Changing a Minibinder for a LURP-one-related Protein

A tryptophan stands on a loop of the target, next to a phenylalanine and close to two strands whose backbones are open to pairing. The target is a LURP-one-related family protein from Thalassotalea euphylliae, possibly a single domain of it. All structures and outcomes here are predictions from a structural model, plausible but untested by experiment.

Target sequence: MKQKLLSFRDSFKIFDEDDQLAFIAKGGFFSIRKGLTLMLPDETQVARIKQKLIAWKPTFYITLATGECCKIKKCFWPLFTSRFVLTTPKAQVTIEGDLLSHEYQFSVDGEEIAYVSKRWFSLGDSYGIEIKYEGDIPLMLAAAATIDLVNHNDGGAFDSD

Starting binder, 63 residues: SREEPKRRIREAARRGRISRRQLERLLAAVDANPEEGRNAEEEARRRAAEPGPVIFFRIRRPR

This is the structural model for those sequences.
């Protein structure tokens, strides 16, 4: 855990529907790259997220424990809409909605496969994600946490270079 | 009394550290018996101490 960072940079916890700690996400750096590690409570890694160093748009690589490598990037199509695209070996996942209010969806070919919402909480920045397929849990969580870090920290939340 | 544990539990929810469903469960635990009430208050205290927001997930249910 880095003492120089603020906001989400050190860590945050992810709970399942039985209120049990299921994952921990830790922010930090991999060499000079901003990143995030998603792990089990015993610190077994389930996903690693690394920032692409040179990109016109915020872009991150997500590597799952299965070996699957995915890319998530911010997209300006259509104009004035904040959306992300998550590219996996099998599909392109569209991420769109009100990202700042934590009310947005993940979809593949028009099918909603996950939805992010604050509806389970009264106040604050805490949010939930409802996931259609159990096998998508690590990827959906890694993507949501990445988007949250990008949106929350626009303009240098990882400035402890 | 049971009002003090419930106040702490409601504060954790107000700070966004526990979900509405968890709030209902912990409040019910306080009403169930003293041991469950103490455990519920301790859980709320741990959750309220979280330095930042938390993430919750579930598998979608039929509507």
């Amino acid at each position: 855990m880095k003492q120089k960072l603020l906001s989400f940079r050190d860590s945050f916890k992810i709970f399942d529907e039985d209120d049990q700690l299921a994952f921990i996400a830790k922010g930090g750096f991999f060499s000079i790259r901003k990143g995030l590690t998603l792990m089990l409570p015993d610190e077994t890694q389930v996903a690693r997220i690394k920032q692409k160093l040179i990109a016109w748009k915020p872009t991150f690589y997500i590597t799952l424990a299965t070996g699957e490598c995915c890319k998530i990037k911010k997209c300006f199509w259509p104009l004035f809409t904040s959306r992300f695209v998550l590219t996996t070996p099998k599909a392109q996942v569209t991420i769109e909605g009100d990202l700042l209010s934590h009310e947005y969806q993940f979809s593949v070919d028009g099918e909603e496969i996950a939805y992010v919402s604050k509806r389970w909480f009264s106040l604050g920045d805490s949010y939930g994600i409802e996931i259609k397929y159990e096998g998508d849990i690590p990827l959906m969580l890694a993507a949501a946490a990445t988007i949250d870090l990008v949106n929350h920290n626009d303009g240098g939340a990882f400035d402890s270079d | 009394s049971r009002e003090e544990p419930k106040r702490r539990i409601r504060e954790a929810a107000r700070r966004g550290r526990i979900s509405r469903r968890q709030l209902e469960r912990l409040l019910a635990a306080v009403d169930a018996n003293p041991e469950e009430g103490r455990n519920a208050e301790e859980e709320a205290r741990r959750r309220a101490a979280e330095p930042g927001p938390v993430i919750f997930f579930r598998i979608r249910r039929p509507r």

The binder lays a strand, residues 55 to 59, between target residues 13 to 17 and 127 to 131, hydrogen bonding to both backbones. Its second helix meets the target's Trp120 loop and Asp19.

The first variant has methionine in place of Arg58, a strand residue lying against the target's Glu17, Trp120 and Glu130. The change is predicted to be advantageous and is kept. Methionine makes the same contacts, so they do not explain the gain, though its flexible, nonpolar chain may suit the tryptophan.

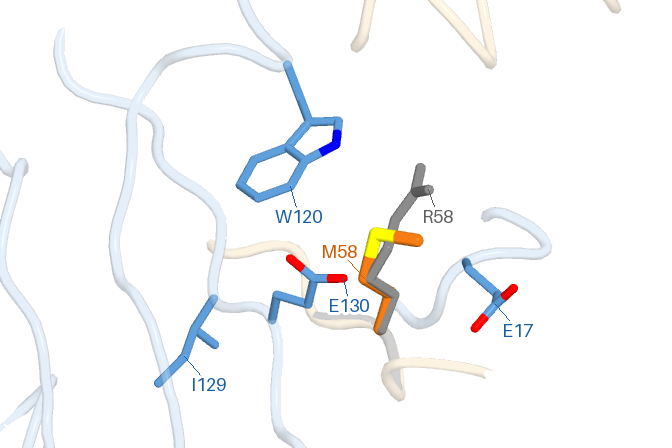
Methionine in place of Arg58, with the old side chain gray, the new one orange and target residues Glu17, Trp120 and Glu130 blue. Throughout, dashed lines are the polar contacts of just the one model drawn; the text counts only contacts that most of the models share.

Next comes histidine in place of Arg25, which forms a salt bridge with the target's Asp19 and bonds to its Glu17 backbone. This is predicted to be very damaging. Histidine meets Trp120 and Phe121 instead, the binder shifts, and its strand loses contacts. A short, mostly neutral ring probably cannot maintain the link to Asp19.

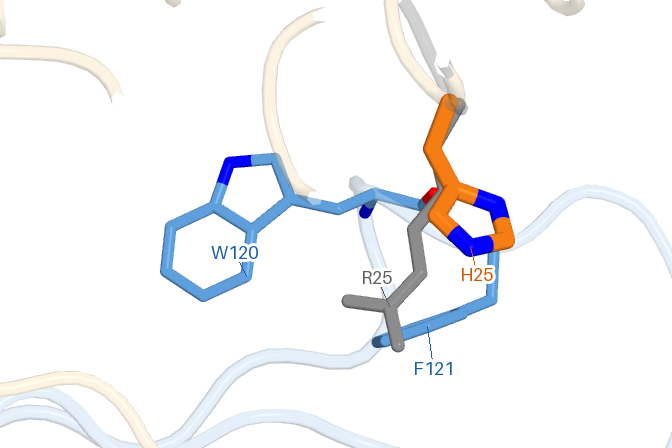
Histidine in place of Arg25, with target residues Trp120 and Phe121.

Asparagine in place of Gly16 alters a binder loop whose backbone bonds to the target's Ser126. The prediction is that it is damaging, although that bond survives and asparagine adds others to the backbone of target Ser122 and Leu123. The loop may need a conformation that glycine adopts more easily.

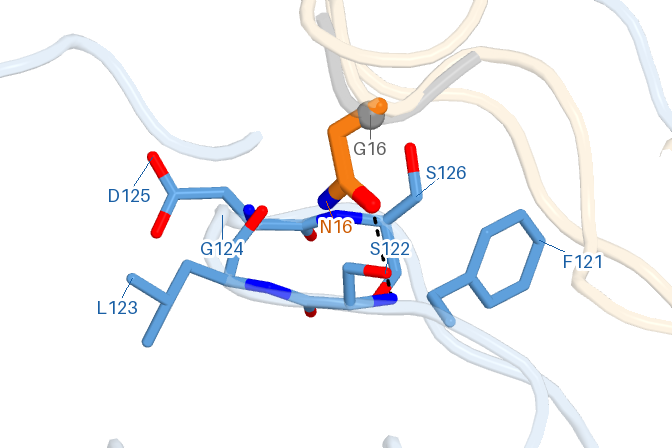
Asparagine in place of Gly16, beside target residues Phe121 to Ser126.

One variant pairs methionine in place of Ile18, which grazes the target's Phe121, with lysine in place of Arg20, which bonds to the backbone of that same loop. The pair is predicted to be advantageous, and both are carried forward. Met18 remains peripheral, while Lys20 gives up the bond to Phe121 and lies against Trp120, Phe121 and Ser122. That packing may help, but neither change is tested alone.

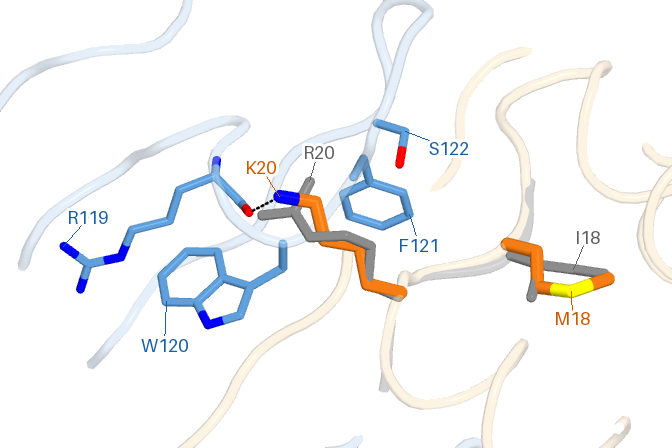
Lysine in place of Arg20 and methionine in place of Ile18, with target residues Arg119 to Ser122.

Another combines alanine in place of Gly16, serine in place of Glu50 and tyrosine in place of Phe56. Glu50 forms a salt bridge with the target's Lys13, and Phe56 touches its Asp16, Glu17, Trp120, Phe121 and Gly128. Together they are predicted to be severely damaging. No reliable binding arrangement emerges, so the cause cannot be traced.

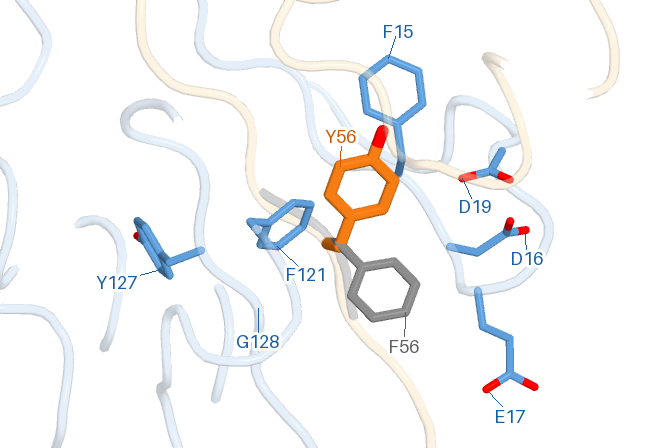
Tyrosine in place of Phe56, near target residues Asp16, Glu17 and Phe121.

Tyrosine in place of Gln22, which rests on the target's Asp19, comes with alanine in place of Gly37 and glutamate in place of Arg45, both without lasting target contact. The set is predicted to be tolerated, with no clear gain, and is not kept. Tyrosine still rests on Asp19, and the other two stay clear.

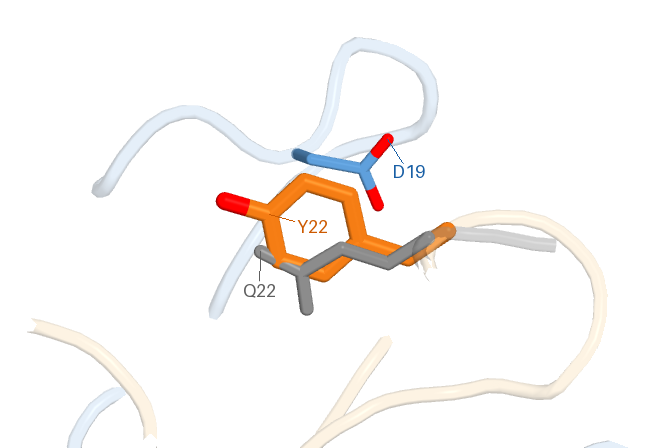
Tyrosine in place of Gln22, with the target's Asp19.

Leucine in place of Gln22, beside target Asp19, is tried with tyrosine in place of Phe56, beside target Trp120. These too are predicted to be tolerated, leaving the best design so far unchanged. Both retain their contacts, suggesting room for a hydroxyl at position 56 in this setting.

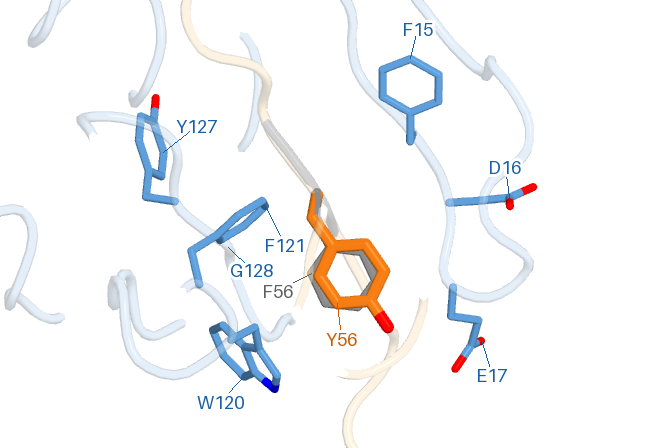
Tyrosine in place of Phe56, among target residues Glu17, Trp120 and Phe121.

Asparagine in place of Gly16 returns, with leucine in place of Met58 and glycine in place of Arg60. Just beyond the binder's strand, Arg60 forms salt bridges with the target's Glu112 and Glu130. The predicted effect is highly damaging. The binder docks differently, with Leu58 against target Ile14, Tyr127 and Ile129. Losing the salt bridges may contribute, though the asparagine was already unfavorable alone.

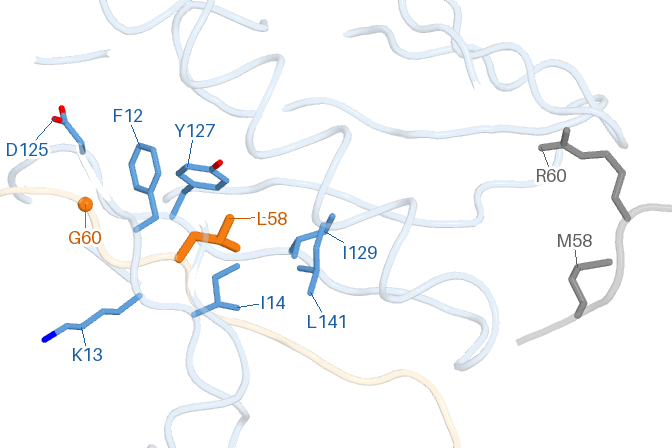
Leucine in place of Met58 and glycine in place of Arg60, with target residues including Ile14, Tyr127 and Ile129.

Glutamate in place of Arg14, which only brushes the target's Leu123, accompanies tyrosine in place of Gln22, on target Asp19. This variant is predicted to be tolerated, about level with the best design so far, which stands. Both contacts persist, and the charge reversal is probably too peripheral to matter.

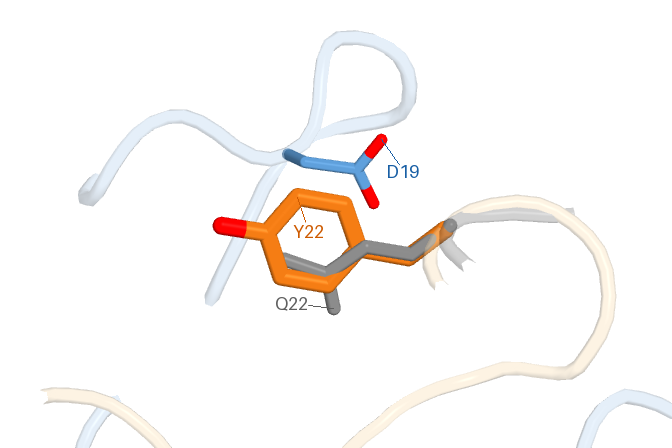
Tyrosine in place of Gln22, against the target's Asp19.

Tyrosine in place of Gln22 is then joined by leucine in place of Glu43, which skims the target's Asp19, and valine in place of Phe56, beside target Trp120. The combination is predicted to be advantageous and becomes the best design so far. Val56 keeps the backbone bonds and packs against target Phe15, Trp120 and Phe121, while Leu43 makes no lasting contact. Valine's preference for strands could help, as could removing a negative charge near Asp19, but the contributions cannot be separated.

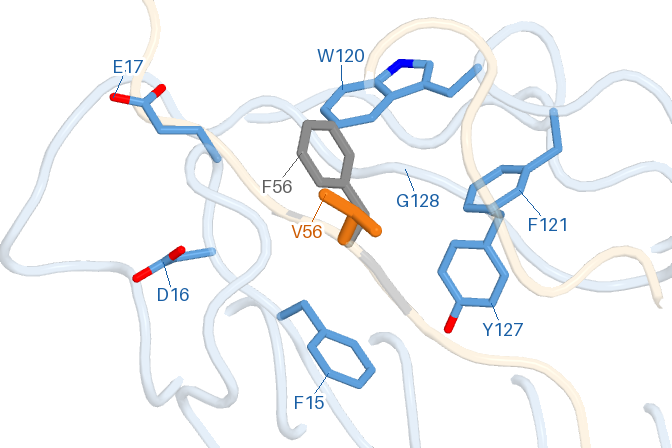
Valine in place of Phe56, with target residues Phe15, Trp120 and Phe121.

The next variant has lysine in place of Arg25, the partner of target Asp19, and tryptophan in place of Phe57. Phe57 fills a largely hydrophobic pocket that includes the target's Ile14, Ala22, Phe23, Ile129, Ile131, Ile137 and Leu141. The two are predicted to be strongly damaging. Lysine keeps the salt bridge and tryptophan enters the pocket, but the binder is repositioned and residue 57 loses its backbone bonds to target Phe15 and Glu17. The larger ring may not fit the original arrangement.

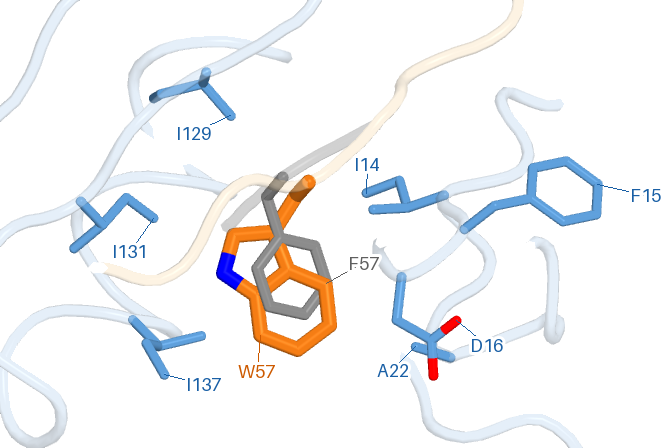
Tryptophan in place of Phe57, with target residues Ile14, Ala22, Ile129 and Ile137.

Isoleucine in place of Glu50, tyrosine in place of Met58 and tyrosine in place of Arg60 alter the partners of target Lys13, Trp120 and Glu130, respectively. The outcome is predicted to be very damaging. The strand is rearranged, with Tyr58 pairing to target Phe15 and Tyr60 to Lys13, perhaps because the salt bridges at both ends are gone.

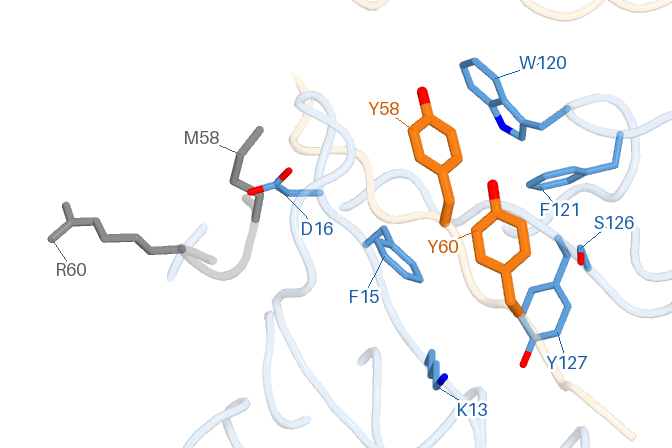
Tyrosine in place of both Met58 and Arg60, with target residues Lys13, Phe15 and Phe121.

Leucine in place of Lys20 and tyrosine in place of Val56, both at the target's Trp120 loop, are combined with alanine in place of Tyr22, on target Asp19. This is predicted to be markedly damaging. Leu20 lacks the bond to the target's Arg119 backbone, and the salt bridge to Asp19 passes from the binder's Arg25 to its Arg47. Since Tyr56 was tolerated earlier, suspicion falls more on the helix changes.

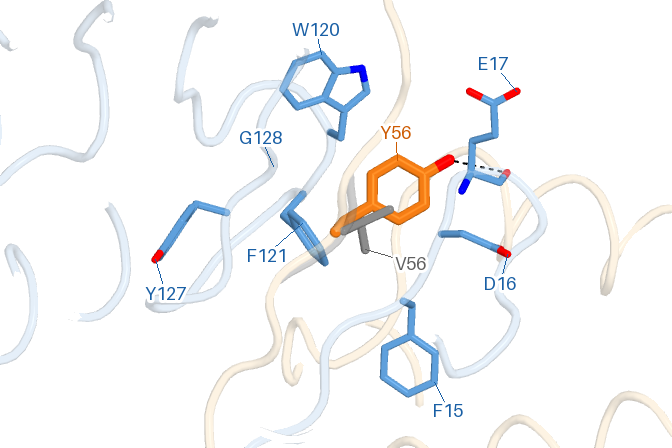
Tyrosine in place of Val56, near target residues Phe15, Glu17 and Trp120.

Tyrosine in place of Phe57 adds just a hydroxyl to the ring in the target's pocket. It is predicted to be severely damaging. As with tryptophan, the binder moves and residue 57 no longer pairs with target Phe15 and Glu17. The hydroxyl probably finds little room and no good partner there.

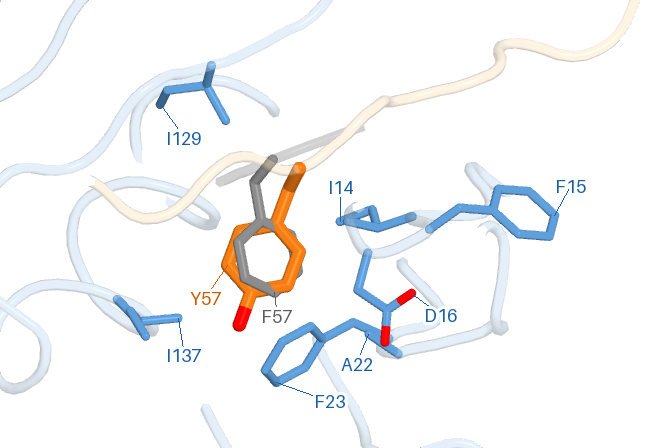
Tyrosine in place of Phe57, with target residues Ile14, Phe23 and Ile137.

Threonine in place of Arg17, lightly touching target Phe121 and Ser126, is paired with tryptophan in place of Glu50, the partner of target Lys13. The prediction is strongly damaging. The binder settles differently, with Trp50 on the target's Lys132 and Thr17 out of contact. The lost salt bridge is a plausible cause.

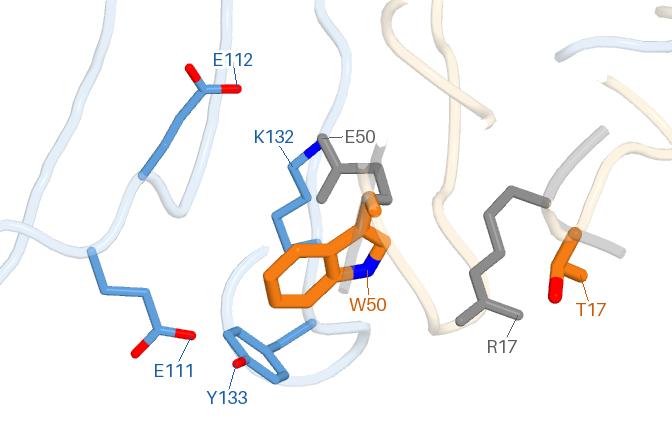
Tryptophan in place of Glu50 and threonine in place of Arg17, with target residues Glu112 and Lys132.

Methionine in place of Val54, which packs against target Phe15 and Phe121, comes with asparagine in place of Arg60, the partner of target Glu112 and Glu130. These changes are predicted to be highly damaging. The complex cannot be modelled with confidence, and either could be responsible.

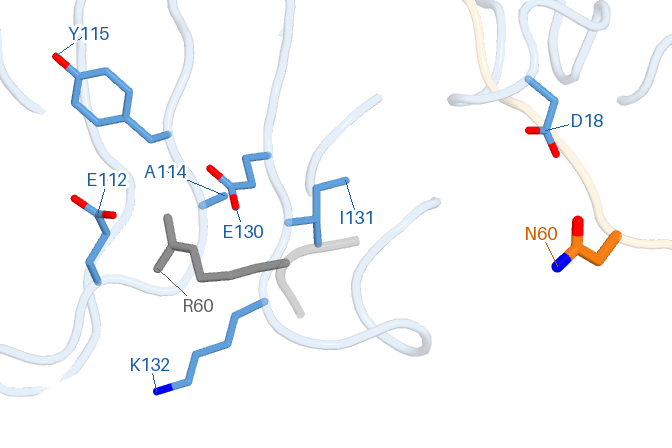
Asparagine in place of Arg60, overlaid on the earlier complex near target residues Glu112 and Glu130.

Histidine in place of Met58 and glutamate in place of Arg60 change two residues that touch the target's Glu130. Their predicted effect is very damaging. His58 now pairs with target Phe15 and Glu60 with Lys13. Repulsion from Glu112 and Glu130 may disfavor the original placement.

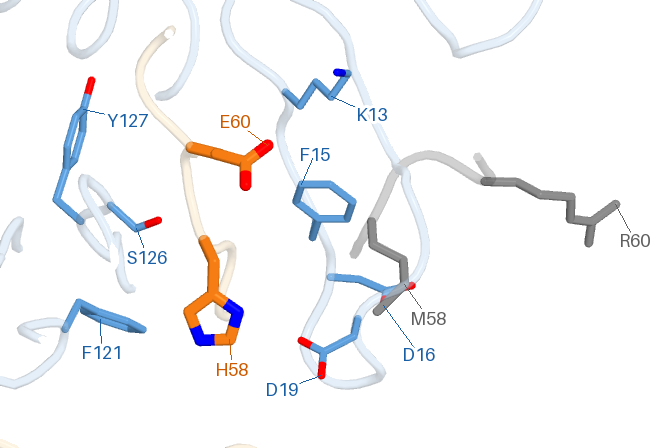
Histidine in place of Met58 and glutamate in place of Arg60, with target residues Lys13, Phe15 and Phe121.

Isoleucine in place of Arg60 alters only the residue bridging those two target glutamates. Even alone, it is predicted to be severely damaging. Ile60 pairs with the target's Lys13 backbone and packs against Phe15 and Phe121, far from its former site. The arginine's salt bridges thus seem to hold the strand in position.

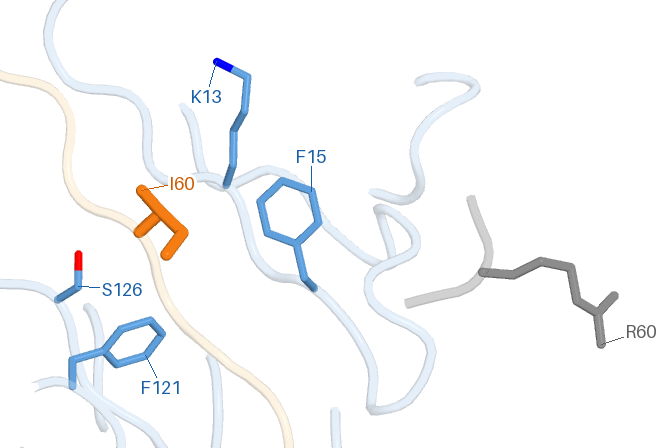
Isoleucine in place of Arg60, with target residues Lys13, Phe15 and Phe121.

The best design overall carries Met18, Lys20, Tyr22, Leu43, Val56 and Met58. It is predicted to be much better than the start, with a confidently modelled interface.

Final binder: SREEPKRRIREAARRGRMSKRYLERLLAAVDANPEEGRNAEELARRRAAEPGPVIVFMIRRPR

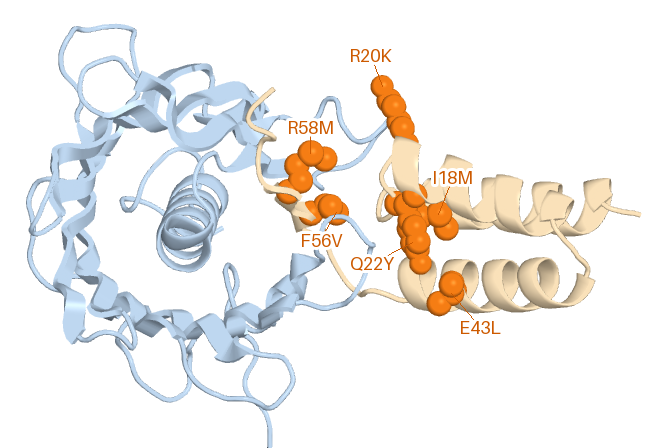
The final complex, with the target pale blue, the binder pale orange and the changed side chains as orange spheres.

For this target, the predictions favor a binder strand paired along both edges, with phenylalanine at 57 in the hydrophobic pocket. Beside the target's Trp120 and Phe121, they favor methionine at 58 and, as parts of combined changes, valine at 56 and lysine at 20. Charged partners appear to position the binder: Arg60 for the target's Glu112 and Glu130, Arg25 for its Asp19 and, less certainly, Glu50 for its Lys13. Glycine is preferred at binder position 16, while position 22 accepts glutamine, leucine or tyrosine. The changes to avoid are those that enlarge the ring at 57, make it more polar, or remove these salt bridges.